Researcher: The target is a bacterial AlpA family phage regulatory protein: MRNRLLRSAVMDQRTPYKRERRRELEKLGLHPPRIMLSARCAVWLEQEVDRWQAALAAGCNESEVRELVGRMVAEREQGKTSA

The starting nanobody, numbered sequentially along its chain, is: QVQLQESGGGLVQAGGSLTLSCAVSGLTDSINAIGWFRQAPGKEREFVAAIMIIFGITYYTDSVKGRFTISRDNAKNTVFLQMNSLKPEDTAVYYCAAPSASKRSTVRRLESYDYWGQGTQVTVSS

The two are predicted to dock like this:
């Protein structure tokens, strides 16, 4: 299992969505949220992207995907609290 | 609240093409997927194709991949099923369907869909 950080160029290749569409989906809670390493460096966790892509491939609807993304956010917050 | 109406069915010879339409009306704000299903006489209703509206992703049952294309016209709340290279085995009543907004589900399952059209007959002669 990889916990690699993916940059925008890799996200463009892995998904049918470009930067603008990814941003829109993130705002709607339907895409793994970016992590800002700096003001101009956004990355995504590969494990989260893999889970998200698998859900879309399985035909999970919008409600399922929003729940999945919510769990990702909660898992990140749990890690912060534990640390 | 949500109403679905299929059109475009008919009789076509094997190898031919047909385009089905599904007009969606009523309170459509919460519709996030449209599925096509078909039912041949004496058989269970089966999944054909679906589109997830916000994601723009399409799904197909294996037997129609490469022959059928689902698409959407945003301006008219209409979903299309383009059927090419039709076979006698494609003969069925075709239904479009939509889930309720609150239902957590997958688009391939019949049980995911709460709103159904009346169906349109497609007959493919050999």

Modeller: All structures here are computed, and each verdict on binding rests on a predicted interface rather than a measurement.

Researcher: What does M52L do? That methionine, in the binder's CDR2 loop, rests against the target's N61.

Modeller: The predicted stability is essentially unchanged. Leucine, another hydrophobic side chain of similar size, makes the same contact, and the starting sequence remains the working design.

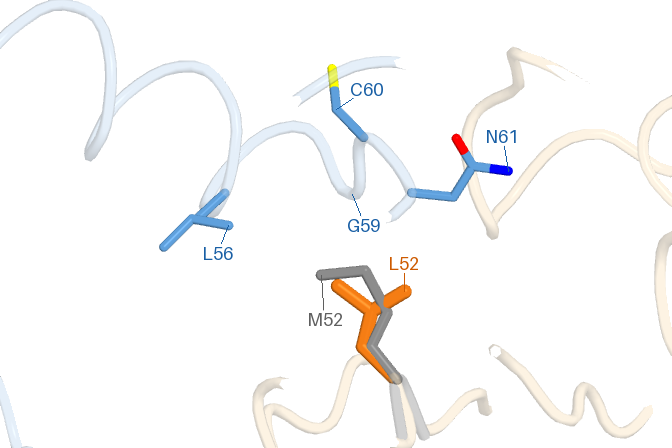
M52L beside target L56, G59, C60 and N61, with the old side chain gray, the new one orange and target residues blue. These views use one predicted model apiece and draw its polar contacts as dashes; only those that persist from model to model count as bonds in the text.

Researcher: And I54H? This CDR2 isoleucine touches target L28 and L30, and its backbone hydrogen-bonds to R21.

Modeller: That design comes out behind in the prediction. Histidine keeps those contacts and adds hydrogen bonds to target E62, but the binder's N32 loses its own bond to E62, and two polar links from CDR3 disappear. A polar ring may suit the leucine patch less well.

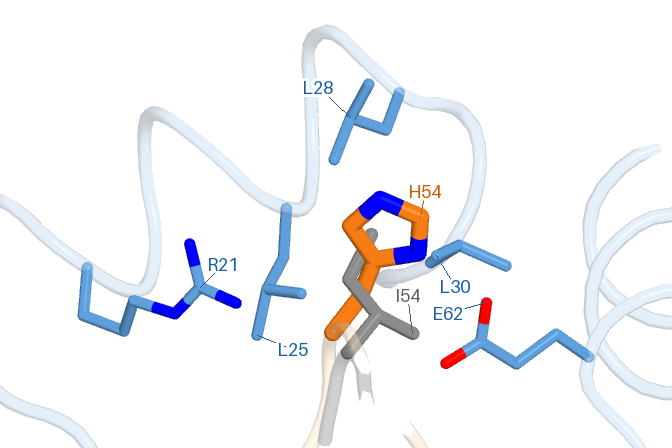
I54H with target R21, L25, L28, L30 and E62.

Researcher: In CDR3, R104 lies along target S63, E64 and E67, forming a salt bridge with E64 while sitting near the like-charged R71. What about R104G?

Modeller: The prediction is about level, so arginine stays. Glycine only grazes E64. Perhaps losing the repulsion offsets losing the salt bridge, or the side chain simply contributes little.

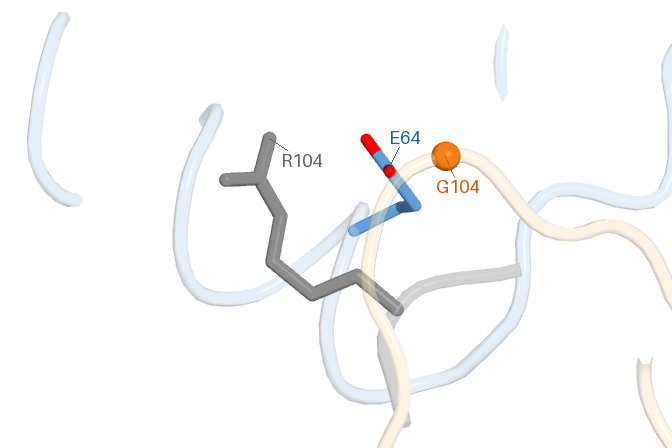
R104G near target E64, with the old binder laid onto the new pose.

Researcher: Its neighbor K103 bonds to target N61 through the backbone. How does K103R fare?

Modeller: It makes no real difference to the prediction and is not kept. Arginine preserves the length, charge and backbone bond.

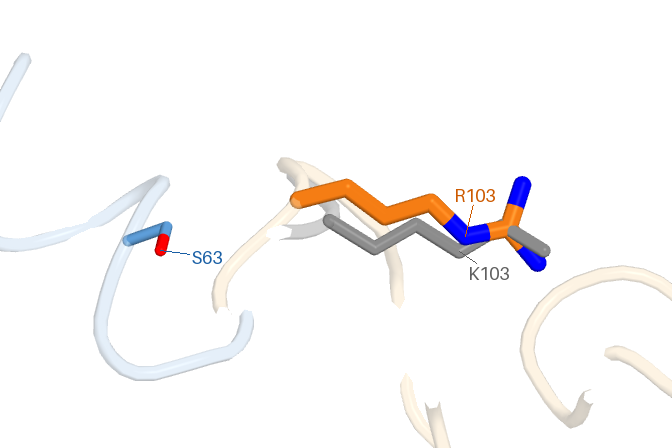
K103R beside target S63.

Researcher: What if I54, with its leucine contacts and backbone bond to target R21, becomes proline?

Modeller: I54P is predicted to destabilize the complex severely, leaving no reliable pose to inspect. Proline restricts the backbone and lacks an amide hydrogen, so it may distort the loop.

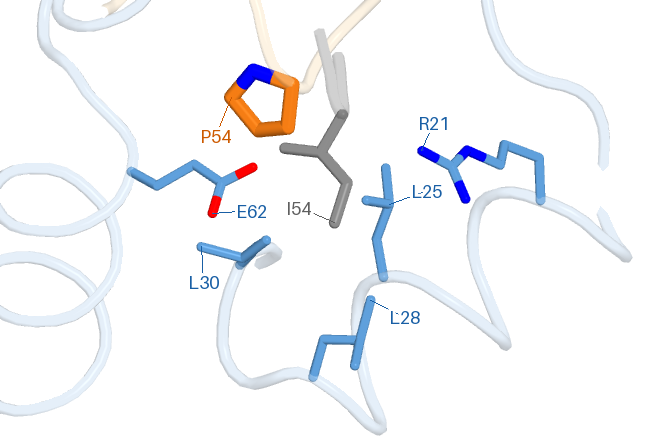
I54P with target R21, L25, L28, L30 and E62.

Researcher: S102 in CDR3 only brushes target S63. What happens with S102W?

Modeller: It falls far behind, and the prediction cannot place the binder with confidence. Tryptophan may be too large for this turn, however little the serine touches.

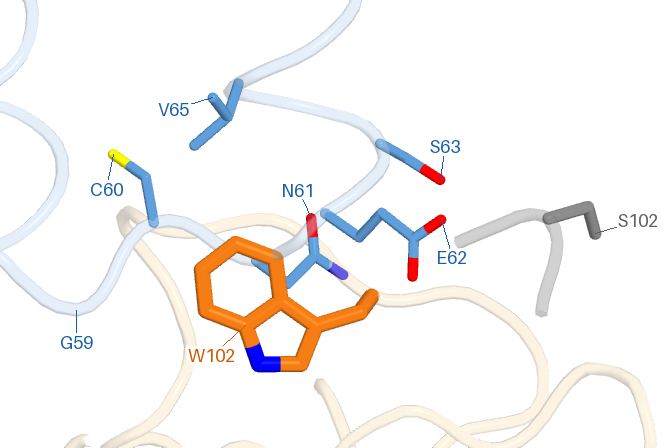
The S102W variant laid onto the earlier pose, near target G59, C60, N61, E62, S63 and V65.

Researcher: F55 in CDR2 sits among target L25, L30, L56 and V65, with a backbone bond to Y17. And F55R?

Modeller: The swap is predicted to destabilize the complex greatly, and no trustworthy pose emerges. Putting a charge among those hydrophobic side chains is probably costly.

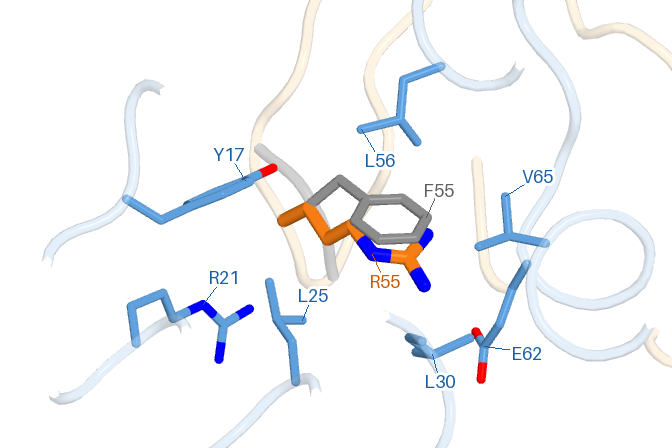
The F55R variant laid onto the earlier pose, with target Y17, R21, L25, L30, L56, E62 and V65.

Researcher: S105 in CDR3 hydrogen-bonds to target N61 through both backbone and side chain. What does S105G give?

Modeller: It comes out far ahead in the prediction and becomes the working design. Glycine retains the backbone-to-backbone bond with N61, gives up the other links to it, and gains a backbone bond to target E64. Its flexibility and small size may let the loop settle better against the target.

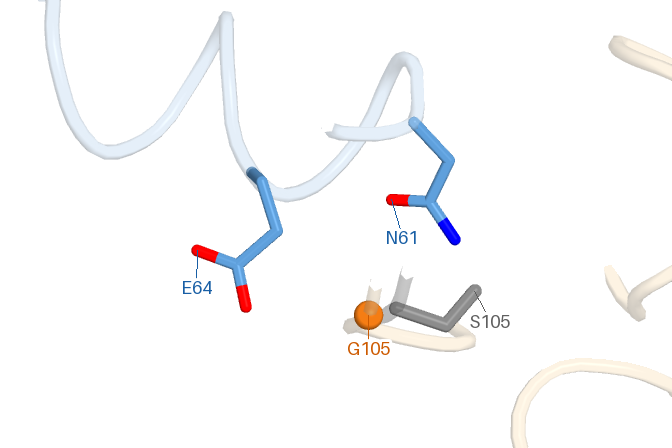
S105G with target N61 and E64.

Researcher: The binder's Y59, in CDR2, bonds to the backbone of target L56 and leans on target G59. How about Y59V?

Modeller: A large destabilization is predicted. Valine scarcely reaches G59 and has no hydroxyl to bond with L56, while several other binder contacts slip. Tyrosine's reach and polar tip probably both matter.

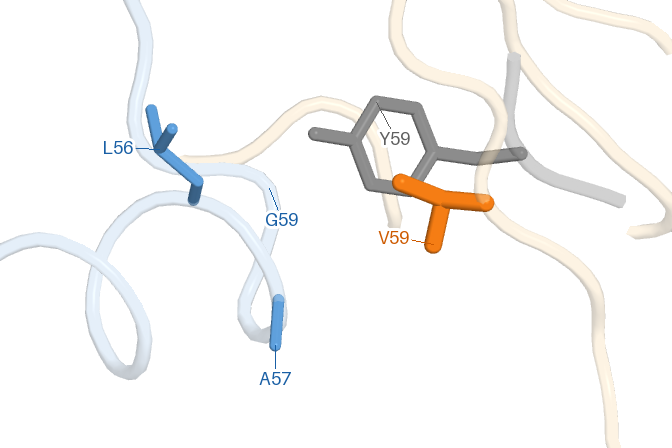
Y59V facing target L56, A57 and G59.

Researcher: What about I54Y, replacing the isoleucine that meets target R21, L28 and L30?

Modeller: This design trails the working design in the prediction. Tyrosine still contacts both leucines and reaches target E62, but the backbone bond to R21 is gone. As with histidine, a ring seems a poorer fit than the branched aliphatic chain.

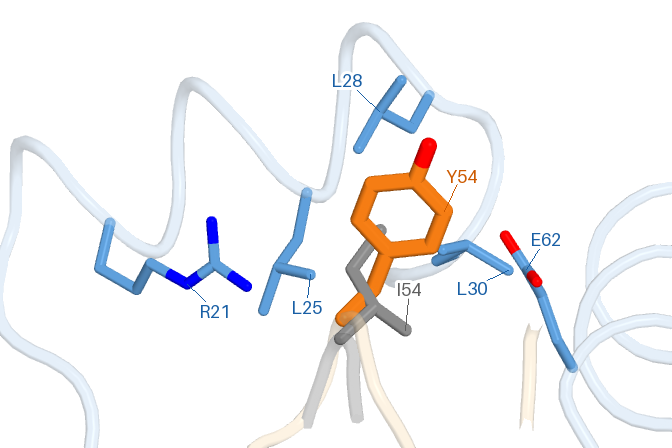
I54Y with target R21, L25, L28, L30 and E62.

Researcher: P99 in CDR3 has no lasting contact with the target. What does P99Y do?

Modeller: It is predicted to destabilize the complex substantially. Tyrosine reaches target N61, but the binder's N32 loses E62, and its A101 and R104 lose S63. Proline may be holding the loop in shape, or the ring may crowd its neighbors.

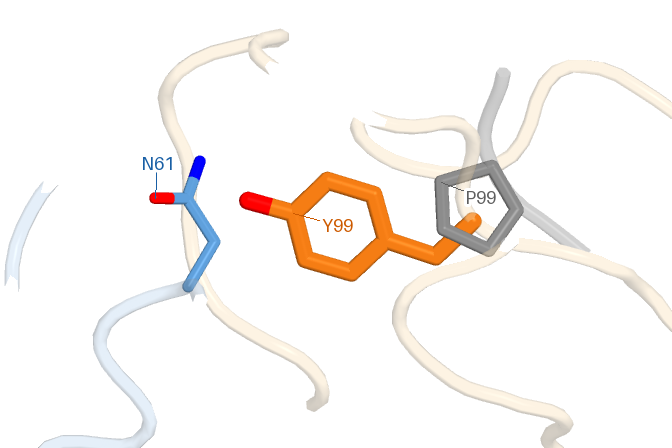
P99Y near target N61, with the old binder laid onto the new pose.

Researcher: And F55L, where the phenylalanine bonds to target Y17 and nestles among L25, L30, L56 and V65?

Modeller: This swap is predicted to stabilize the complex and joins S105G in the working design. Leucine keeps Y17, L25 and L30, lets go of L56, and now touches target E62. The backbones of binder residues 54 and 55 both gain bonds to E62. A smaller hydrophobic side chain may let CDR2 draw closer to that glutamate.

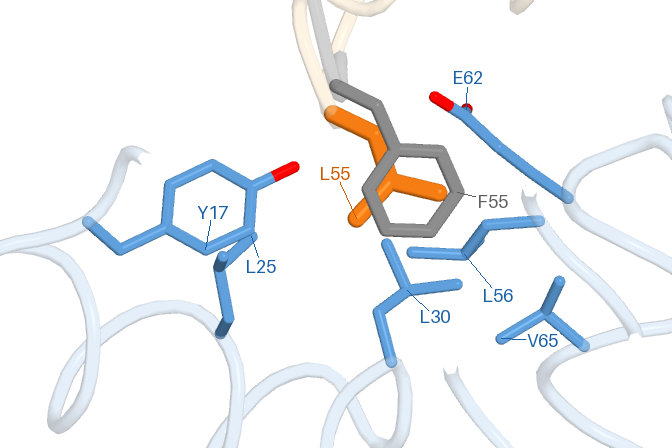
F55L among target Y17, L25, L30, L56, E62 and V65.

Researcher: N32 in CDR1 now rests against target E62. What about N32D?

Modeller: The prediction barely moves, and asparagine stays. Aspartate gains hydrogen bonds to target S63 but puts a negative charge beside E62, and the two effects may cancel.

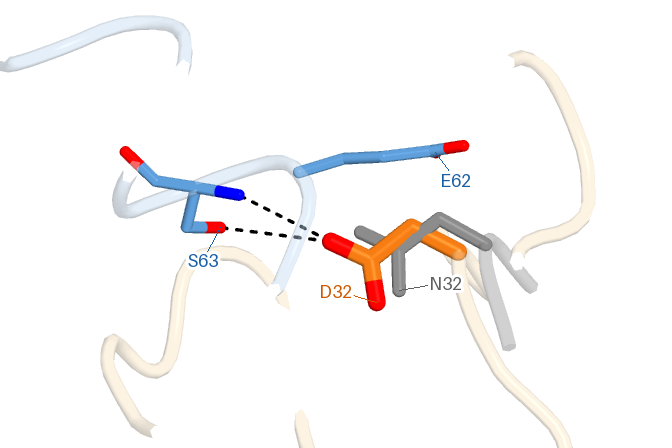
N32D with target E62 and S63.

Researcher: The binder's M52 now touches both target N61 and E62. How does M52L do in this background?

Modeller: This time it comes out ahead in the prediction and is carried forward. Leucine has the same partners, while the binder's N32 gains a hydrogen bond to S63 and its I53 a backbone bond to E62. The swap was neutral earlier, so its benefit seems to depend on S105G, F55L or both.

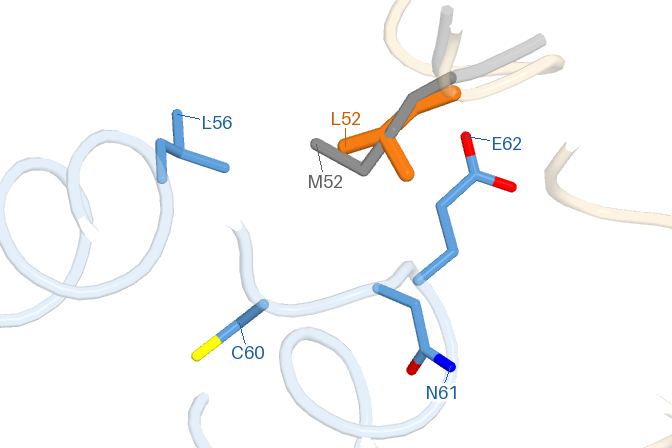
M52L with target L56, C60, N61 and E62.

Researcher: The binder's L55 contacts target Y17, L25, L30, E62 and V65, with backbone bonds to Y17 and E62. What happens with L55Y?

Modeller: It is predicted to destabilize the complex. Tyrosine touches target L56 and bonds to the backbone of L30, but loses E62 and V65. Like phenylalanine, it may be too bulky for the loop to engage E62 fully.

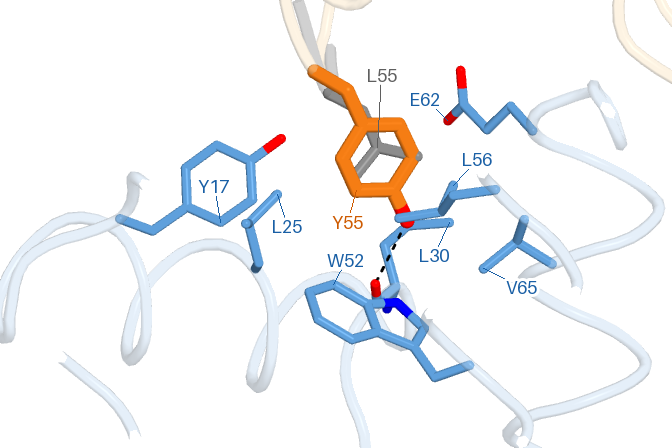
L55Y among target Y17, L25, L30, W52, L56, E62 and V65.

Researcher: K103's backbone now bonds to both target N61 and S63. And K103T?

Modeller: The prediction puts it behind. The bond to S63 goes, as does the backbone pairing of binder G105 with N61. Threonine branches close to the main chain and may bend the loop in a way that lysine and arginine do not.

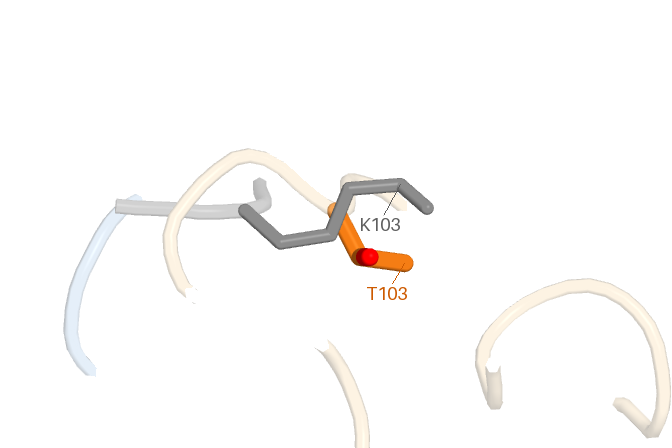
K103T, with no target residue close enough to be drawn.

Researcher: What of L52F, where the leucine lies against target N61 and E62?

Modeller: That design lands far behind in the prediction. Phenylalanine additionally touches target G59 and C60, but the bonds from binder N32 and I53 that arrived with leucine vanish. The ring probably wedges CDR2 out of position.

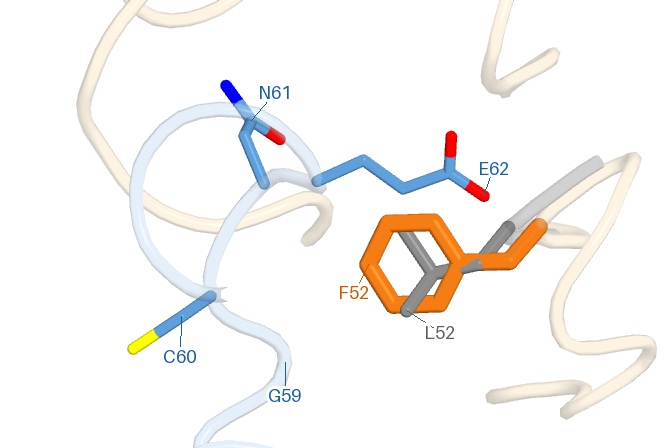
L52F with target G59, C60, N61 and E62.

Researcher: R104 still runs along target S63, E64 and E67, its salt bridge now with E67. What does R104K change?

Modeller: The two are about even in the prediction, so arginine remains. Lysine reproduces both the packing and the salt bridge.

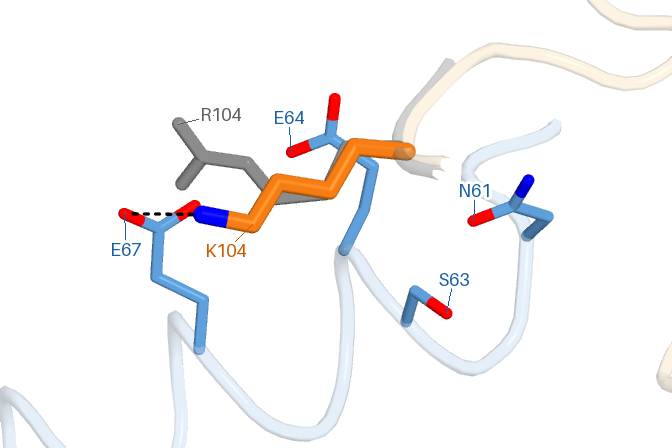
R104K with target N61, S63, E64 and E67.

Researcher: Which design is best overall?

Modeller: The one carrying M52L, F55L and S105G, which comes out far ahead of the start, with a confidently predicted interface: QVQLQESGGGLVQAGGSLTLSCAVSGLTDSINAIGWFRQAPGKEREFVAAILIILGITYYTDSVKGRFTISRDNAKNTVFLQMNSLKPEDTAVYYCAAPSASKRGTVRRLESYDYWGQGTQVTVSS

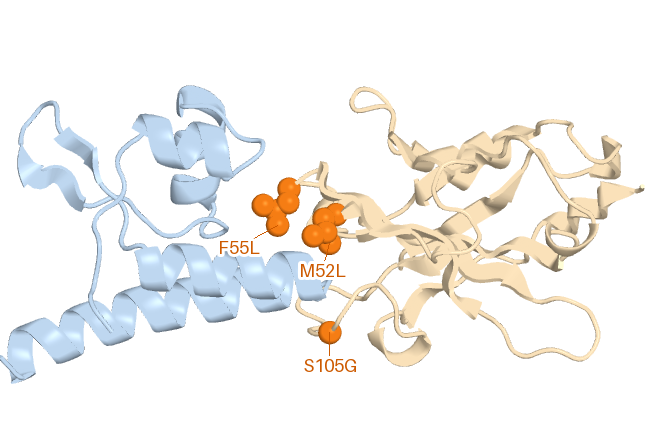
The final complex, with the target pale blue, the binder pale orange and the changed side chains as orange spheres.

Researcher: So what does this target want from a binder?

Modeller: The predictions favor hydrophobic packing around target L25, L30, L56 and V65, together with binder backbone bonds to Y17, R21 and the stretch from G59 to E64.

In CDR2, they favor medium-sized aliphatic side chains: leucine at 52 and 55 and isoleucine at 54, with the loop's backbone engaging target E62. Binder position 59 does better with tyrosine, which reaches the backbone of target L56.

In CDR3, they favor glycine at 105, lysine or arginine at 103, and keeping P99 and S102. Residues 105 and 107 pair with the target's backbone, while 104 appears tolerant despite its salt bridge.

They disfavor rings at 52, 54 and 55, a positive charge at 55, proline at 54, valine at 59, threonine at 103, and large aromatics at 99 or 102. Extra contacts from one side chain often fail to pay off in these models when hydrogen bonds elsewhere are lost.